Antibody Fv designs against an actinomycete Rieske subunit

The target is the Rieske iron-sulfur subunit of an actinomycete cytochrome bc1 complex, a respiratory electron carrier.

Target sequence: MTTTRRQVMAVAAAGAAVPLAACGGSTEQVDSSQPVRIPVADVPEGGGLVMDGVVVTQPSAGEYKAFDARCPHQGCTVSEVTTRAIICPCHGSEFDPQSGDMTQGPATEGLDERTVTVEDDDVVVSRE

Starting Fv, heavy and light chains: VH: QVQLQESGPGLVKPSETLSLTCTVSGGSLSNSEWSWIRQPPGKGLEWIGYIHSNRITKYNPSLKSRVTISVDTAKNQFSLNLNSVTAADTAVYYCARLNREWDDDTGRQYENAVWGQGTPVTVSS VL: DIVMTQSPLSLPVTPGEPASMSCRSSQSLLLSNGNSFLDWYLQKPGQSPQLLIYLGSNRASGVSDRFSGSGSGTNFTLKISRVEAEDVGVYYCMQTYSDPYTFGPGTKVDIK

Predicted structure:
Amino acid sequence: MTTTRRQVMAVAAAGAAVPLAACGGSTEQVDSSQPVRIPVADVPEGGGLVMDGVVVTQPSAGEYKAFDARCPHQGCTVSEVTTRAIICPCHGSEFDPQSGDMTQGPATEGLDERTVTVEDDDVVVSRE
Amino acid sequence: QVQLQESGPGLVKPSETLSLTCTVSGGSLSNSEWSWIRQPPGKGLEWIGYIHSNRITKYNPSLKSRVTISVDTAKNQFSLNLNSVTAADTAVYYCARLNREWDDDTGRQYENAVWGQGTPVTVSS
Amino acid sequence: DIVMTQSPLSLPVTPGEPASMSCRSSQSLLLSNGNSFLDWYLQKPGQSPQLLIYLGSNRASGVSDRFSGSGSGTNFTLKISRVEAEDVGVYYCMQTYSDPYTFGPGTKVDIK
Repeated sequence: MTTTRRQVMAVAAAGAAVPLAACGGSTEQVDSSQPVRIPVADVPEGGGLVMDGVVVTQPSAGEYKAFDARCPHQGCTVSEVTTRAIICPCHGSEFDPQSGDMTQGPATEGLDERTVTVEDDDVVVSRE
Repeated sequence: QVQLQESGPGLVKPSETLSLTCTVSGGSLSNSEWSWIRQPPGKGLEWIGYIHSNRITKYNPSLKSRVTISVDTAKNQFSLNLNSVTAADTAVYYCARLNREWDDDTGRQYENAVWGQGTPVTVSS
Repeated sequence: DIVMTQSPLSLPVTPGEPASMSCRSSQSLLLSNGNSFLDWYLQKPGQSPQLLIYLGSNRASGVSDRFSGSGSGTNFTLKISRVEAEDVGVYYCMQTYSDPYTFGPGTKVDIK
């Protein structure tokens, strides 16, 4: 398979793999309460990565920030991180990669912060 | 309707600080990139940096060690300080509001850029 | 830094004729929504820059429909369908994708 697919392990105990939300015909369950793990090598300095509902930025070398990827304007997922901004593609809202604060509307508030830690070679982001 | 006007000294001695002010009329300091751009004689444009109304700043790395941009909301002004100037800092200095806005009525993003007239600054002893 | 280049650097024109100039960026300026963060400015002699085209292809308010912008990503074109004497000046492209914002070196348009 050419498309990368996340392995979903049965998580909610009671005993089963959980059905997929996205494409994929087989079994798939995503427990969104699990932290998101992103290899450090995948988060560019001066940029970032959007994955599994979070956006992770590296505004300066070794400094990682994380936010909910959901734009507060109308719930679109942000799509790009540049040295200047986290950008929502739907209506052009922008947010500061360091603080998550809104820098360009139509959003009127910033992105919700998420706790981020570095474990071994991974950036680990909470979903809370 | 928003208008920007630069003010400050036209002559600055080497090693001193260049201080310029941009006065905004016809609107308030909000939701925009309040920017400084310069143009040396006979040359192209160089972005210096901007400040947002929430005080977030971005500076050109080539000038970052010498530049401060600040805002005074009571006076509806934003300012440029450039330290330790040399002859290479001789230029026309422009202030500008650079902004992209969303128009709900048309369902489109548009840009709303306003520039001042520019103020020439010479660095000379 | 995103490097912007423009060609030609000097463009002699004849009034009534079309004119075309190009701008290239060292990396893509394209967003997933299809917009490119590329603006065109005209600086007439003795004046401050004025915005002509934004987000790759949109005319700014009050700009003649003789001006059109096209292109995407790294390669952009500004066209003037019929040159007029008041079109003389230097045309700059500017990227606002990432800081530092950078301008091209300009295309100087003069009457032949």

The site spans the strands and loops between target S79 and P106, mixing charged residues (E80, R84, E94, D96) with nonpolar ones (I87, P89, P106). Numbering is sequential along each chain, not by an antibody scheme. All structures and outcomes here are model predictions, unverified by experiment. Each design is built on and compared with the best so far, called the reference.

1. With heavy-chain R100→D, the Fv's predicted hold on the target loosens sharply. In CDR-H3, R100 forms a salt bridge with target E94 and hydrogen-bonds through its backbone to Q104, though it lies near the like-charged R84. The aspartate design cannot be placed reliably, plausibly because a short acid replaces attraction to E94 with repulsion. R100 stays.

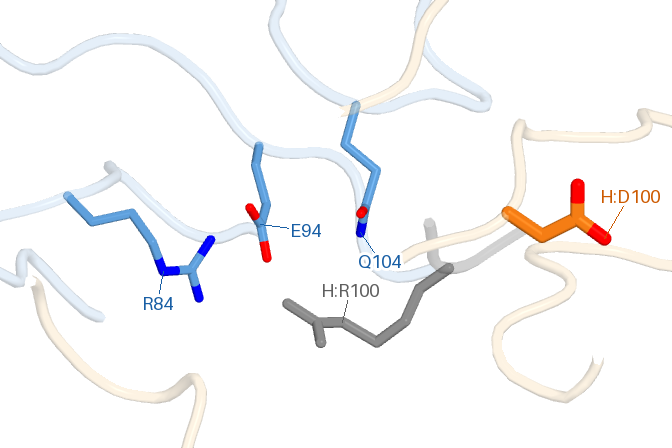
Heavy-chain R100→D overlaid on the earlier pose, with the old side chain gray, the new one orange, and target R84, E94 and Q104 blue. Dashes in these pictures mark polar contacts in a single prediction; the description keeps to bonds found in a majority of the models.

2. Light-chain F37→S is a large predicted regression from the reference. This CDR-L1 ring only grazes target R84, I87 and E94, yet serine leaves the binding pose uncertain. Such light contact hardly explains the loss; the ring may fill space or support its loop. F37 is kept.

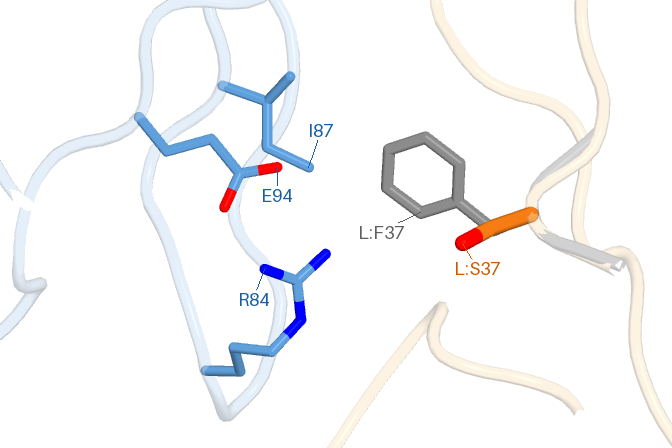
Light-chain F37→S overlaid on the earlier pose, with target R84, I87 and E94.

3. As a result of heavy-chain K58→D, much predicted affinity is lost. K58, in CDR-H2, makes a salt bridge with target D96, whereas the aspartate design finds no dependable pose. Setting one carboxylate against another is the likely cause, and the lysine remains.

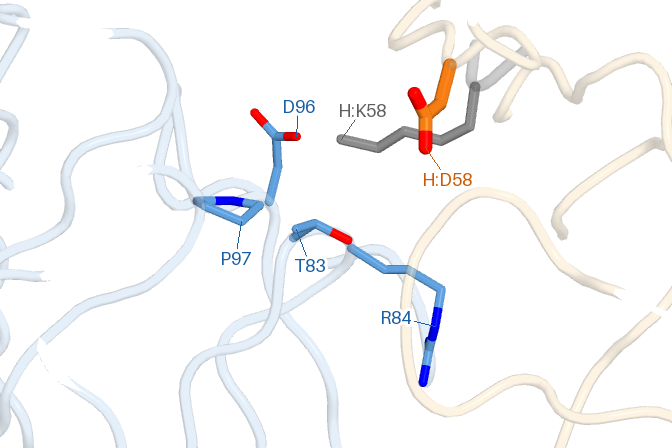
Heavy-chain K58→D with target T83, R84, D96 and P97.

4. The modelled effect of heavy-chain T106→S on binding is favorable. Neither residue makes a lasting target contact from this CDR-H3 position, so contacts do not explain the gain. Dropping the methyl group may let the loop settle more easily. This design becomes the reference.

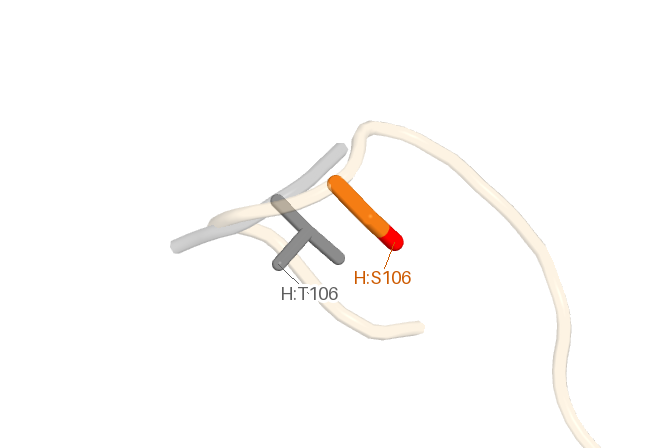
Heavy-chain T106→S, with no target residue near enough to draw.

5. Provided heavy-chain Q109→R is present, the hold on the target is expected to weaken greatly. The CDR-H3 glutamine brushes target H91, G92 and Q104; arginine keeps no consistent contact. Heavy-chain W102 also shifts its packing from target P106 to G92, suggesting that the larger side chain disturbs the loop. Q109 stays.

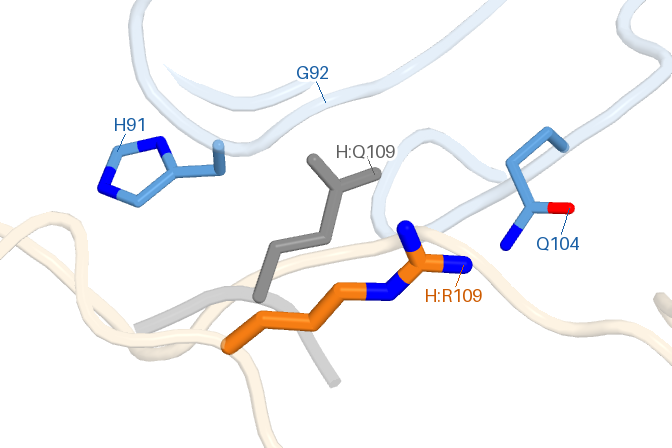
Heavy-chain Q109→R with target H91, G92 and Q104.

6. Light-chain S32→D falls far behind the reference in predicted binding. The CDR-L1 serine hydrogen-bonds to target S79, and with aspartate the model cannot settle on a pose. The extra bulk may fit poorly, and the negative charge may be repelled by nearby target E80. The change is dropped.

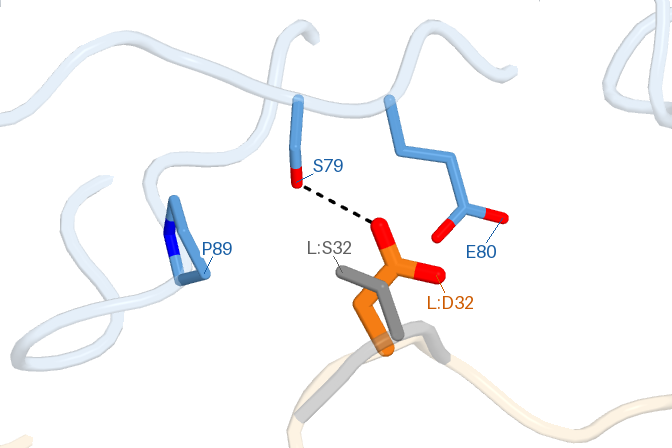
Light-chain S32→D with target S79, E80 and P89.

7. With light-chain L31→K, computed affinity drops steeply. The CDR-L1 leucine packs against target E80 and I87. Lysine could in principle pair with E80, but no reliable pose emerges, which suggests that this spot needs nonpolar packing more than a countercharge. The reference is unchanged.

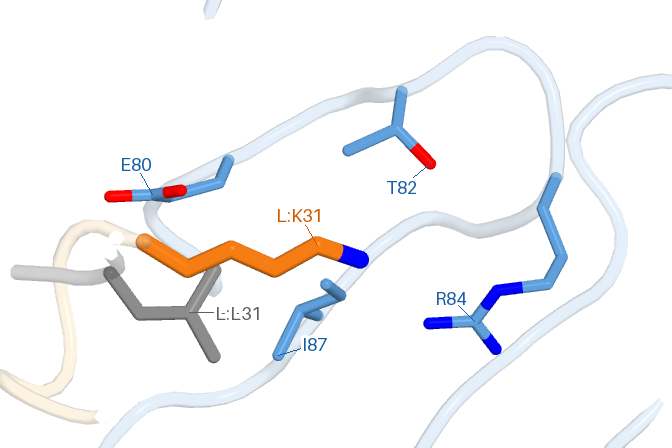
Light-chain L31→K overlaid on the earlier pose, with target E80, T82, R84 and I87.

8. The effect of heavy-chain S53→H on predicted binding is beneficial. Neither side chain touches the target consistently, so any explanation is indirect. Histidine may steady CDR-H2, where its neighbors H52 and N54 meet target T103 and M102. The new reference carries it alongside heavy-chain S106.

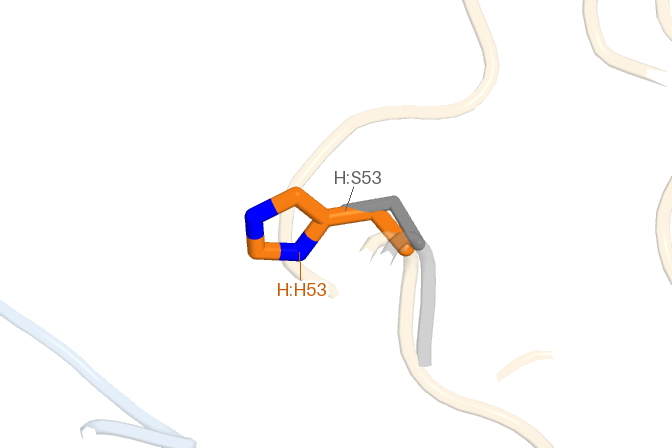
Heavy-chain S53→H, with the old binder overlaid on the new pose and no target residue near enough to draw.

9. With light-chain L31→I in place, the modelled hold on the target tightens. In the current reference, leucine packs only against target E80; isoleucine reaches both E80 and I87. Unlike lysine it keeps the position nonpolar, and its earlier branch point may suit this surface better. I31 joins the reference.

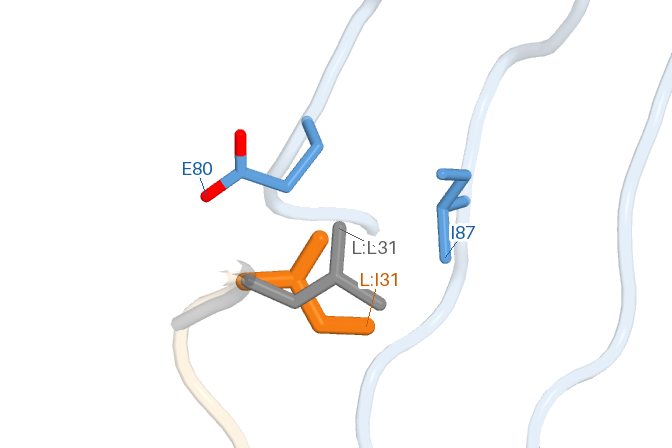
Light-chain L31→I with target E80 and I87.

10. Heavy-chain R100→K is a predicted step down from the reference. Lysine makes a backbone hydrogen bond to target Q104 but loses the E94 salt bridge. Heavy-chain K58 and light-chain F37 stop packing on target R84, which outweighs or accompanies gains elsewhere: heavy-chain E33 pairs with R84, and light-chain S98 bonds to target T83. Positive charge alone seems insufficient without arginine's reach and broad guanidinium group, so R100 stays.

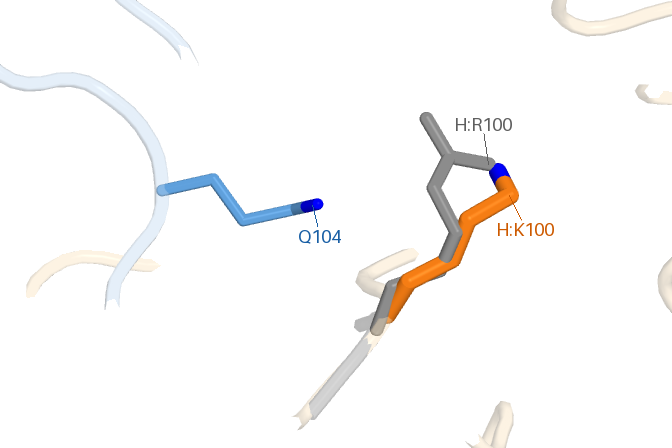
Heavy-chain R100→K with target Q104, the old binder overlaid on the new pose.

11. As a result of heavy-chain N54→M, expected affinity falls substantially. The CDR-H2 asparagine hydrogen-bonds to the backbone of target M102, a bond methionine cannot reproduce, and the new side chain finds no stable contact. Heavy-chain R100 gains packing on target Q104 while heavy-chain K58 loses it on R84. The missing polar anchor is the likeliest cause, and N54 is retained.

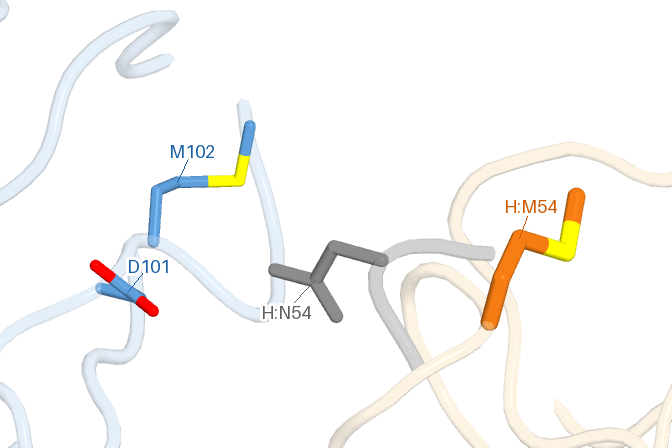
Heavy-chain N54→M with target D101 and M102.

12. The computed effect of light-chain N33→V on binding is strongly detrimental. In CDR-L1, asparagine both packs on target P89 and hydrogen-bonds to its backbone; valine only packs. Heavy-chain K58 also loses its packing on target R84, and heavy-chain R100 its bond to Q104. Packing alone apparently cannot replace the amide, so N33 stays.

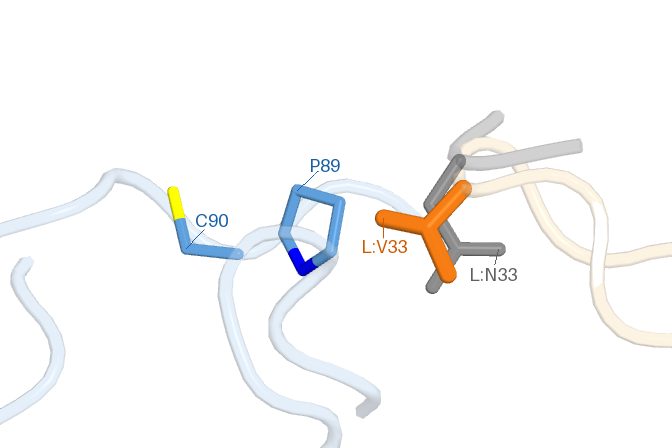
Light-chain N33→V with target P89 and C90.

13. Provided heavy-chain N31→I is present, predicted binding holds about level. The CDR-H1 asparagine skims target M102, T103 and Q104, and isoleucine skims the first two. Light-chain S98 gains hydrogen bonds to target T83, while heavy-chain R100 loses its bond to Q104. This peripheral position seems tolerant, but the change is not carried forward.

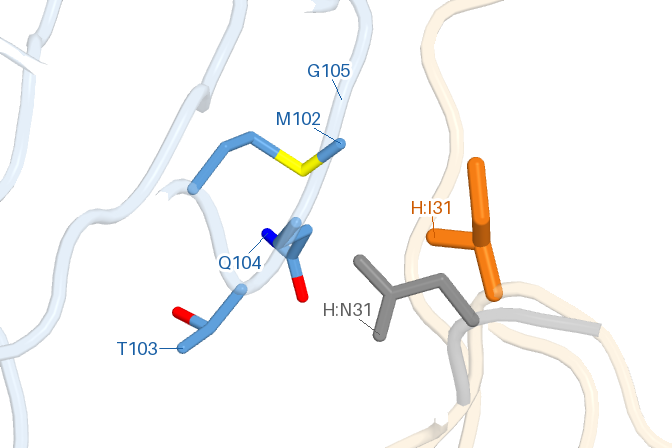
Heavy-chain N31→I with target M102, T103, Q104 and G105.

14. Heavy-chain Q109→H marks a large predicted regression from the reference. Histidine turns glutamine's glancing contact into a hydrogen bond with the backbone of target H91. Heavy-chain E33 and D104 and light-chain S98 also gain polar contacts, with target R84, H73 and T83 respectively. However, heavy-chain R100 loses both E94 and Q104, and heavy-chain K58 comes off R84. As with arginine, a bulkier residue seems to unsettle CDR-H3, and Q109 remains.

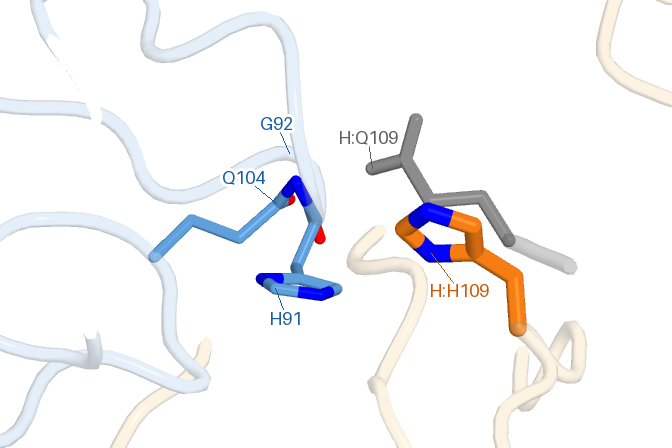
Heavy-chain Q109→H with target H91, G92 and Q104.

15. With heavy-chain R100→W, a great deal of modelled affinity is lost. Tryptophan packs on target G92 but gives up the E94 salt bridge and the Q104 hydrogen bond. Heavy-chain K58 leaves target R84, and new bonds from heavy-chain D104 to H73 and light-chain S98 to T83 do not compensate. Aspartate, lysine and tryptophan together point to the pairing with E94 as important, and arginine is kept.

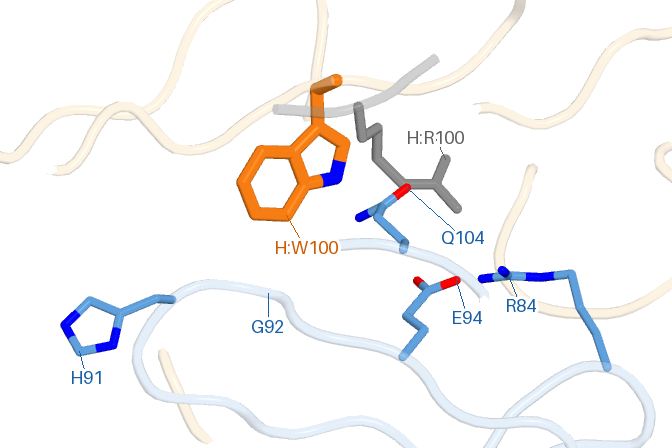
Heavy-chain R100→W with target R84, H91, G92, E94 and Q104.

16. The predicted effect of light-chain S32→N on binding is markedly unfavorable. Asparagine keeps the hydrogen bond to target S79 and adds packing there, so local contacts do not explain the loss. Farther away, heavy-chain K58 loses target R84 and heavy-chain R100 its Q104 bond. Since aspartate also fares badly, a side chain larger than serine may nudge the whole Fv out of position. S32 stays.

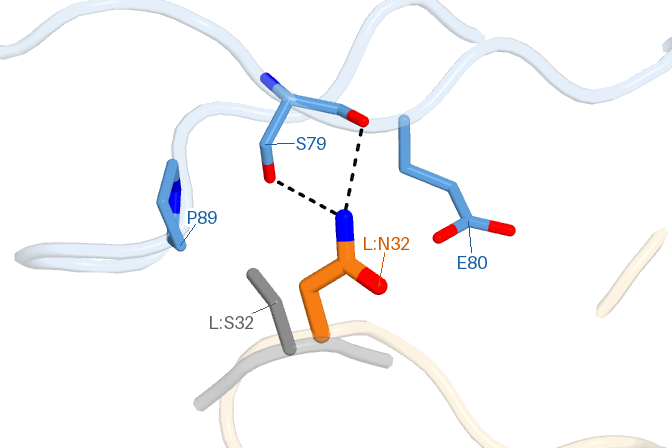
Light-chain S32→N with target S79, E80 and P89.

The best design overall is design 9, which carries heavy-chain S53→H + T106→S and light-chain L31→I. It is predicted to bind far better than the starting Fv, with a confidently modelled interface.

Final sequence: VH: QVQLQESGPGLVKPSETLSLTCTVSGGSLSNSEWSWIRQPPGKGLEWIGYIHHNRITKYNPSLKSRVTISVDTAKNQFSLNLNSVTAADTAVYYCARLNREWDDDSGRQYENAVWGQGTPVTVSS VL: DIVMTQSPLSLPVTPGEPASMSCRSSQSLLISNGNSFLDWYLQKPGQSPQLLIYLGSNRASGVSDRFSGSGSGTNFTLKISRVEAEDVGVYYCMQTYSDPYTFGPGTKVDIK

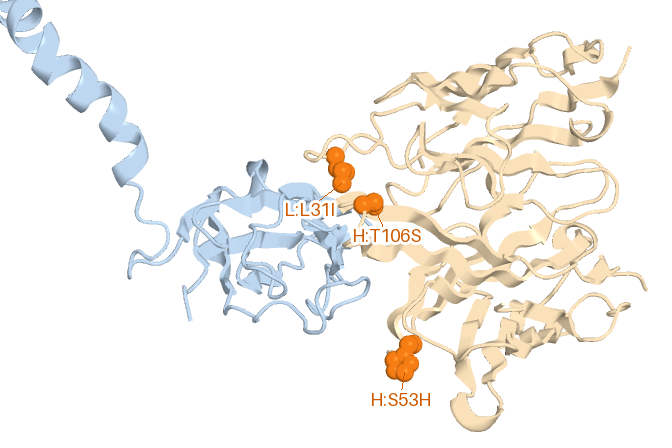
The final complex, with the target pale blue, the binder pale orange, and side chains that differ from the start as orange spheres.

For this target, the predictions favor two basic anchors: heavy-chain arginine 100 against target E94 and Q104, and heavy-chain lysine 58 against target D96. They favor asparagines at heavy-chain 54 and light-chain 33 for the backbones of target M102 and P89, and a small hydroxyl at light-chain 32 for target S79. Target I87 is best met by isoleucine at light-chain 31 and phenylalanine at light-chain 37, which in the final design also packs on R84. Heavy-chain W102 covers target H91 and P106, and CDR-L3 holds target T82 to R84 largely through backbone hydrogen bonds, though no design alters these residues. Away from direct contact, heavy-chain H53 and S106 are preferred.

The predictions argue against acids facing the target's acids, lysine at light-chain 31, nonpolar replacements for the two anchoring asparagines, and extra bulk at light-chain 32 or heavy-chain 109. A new local contact is a poor trade when established ones elsewhere give way.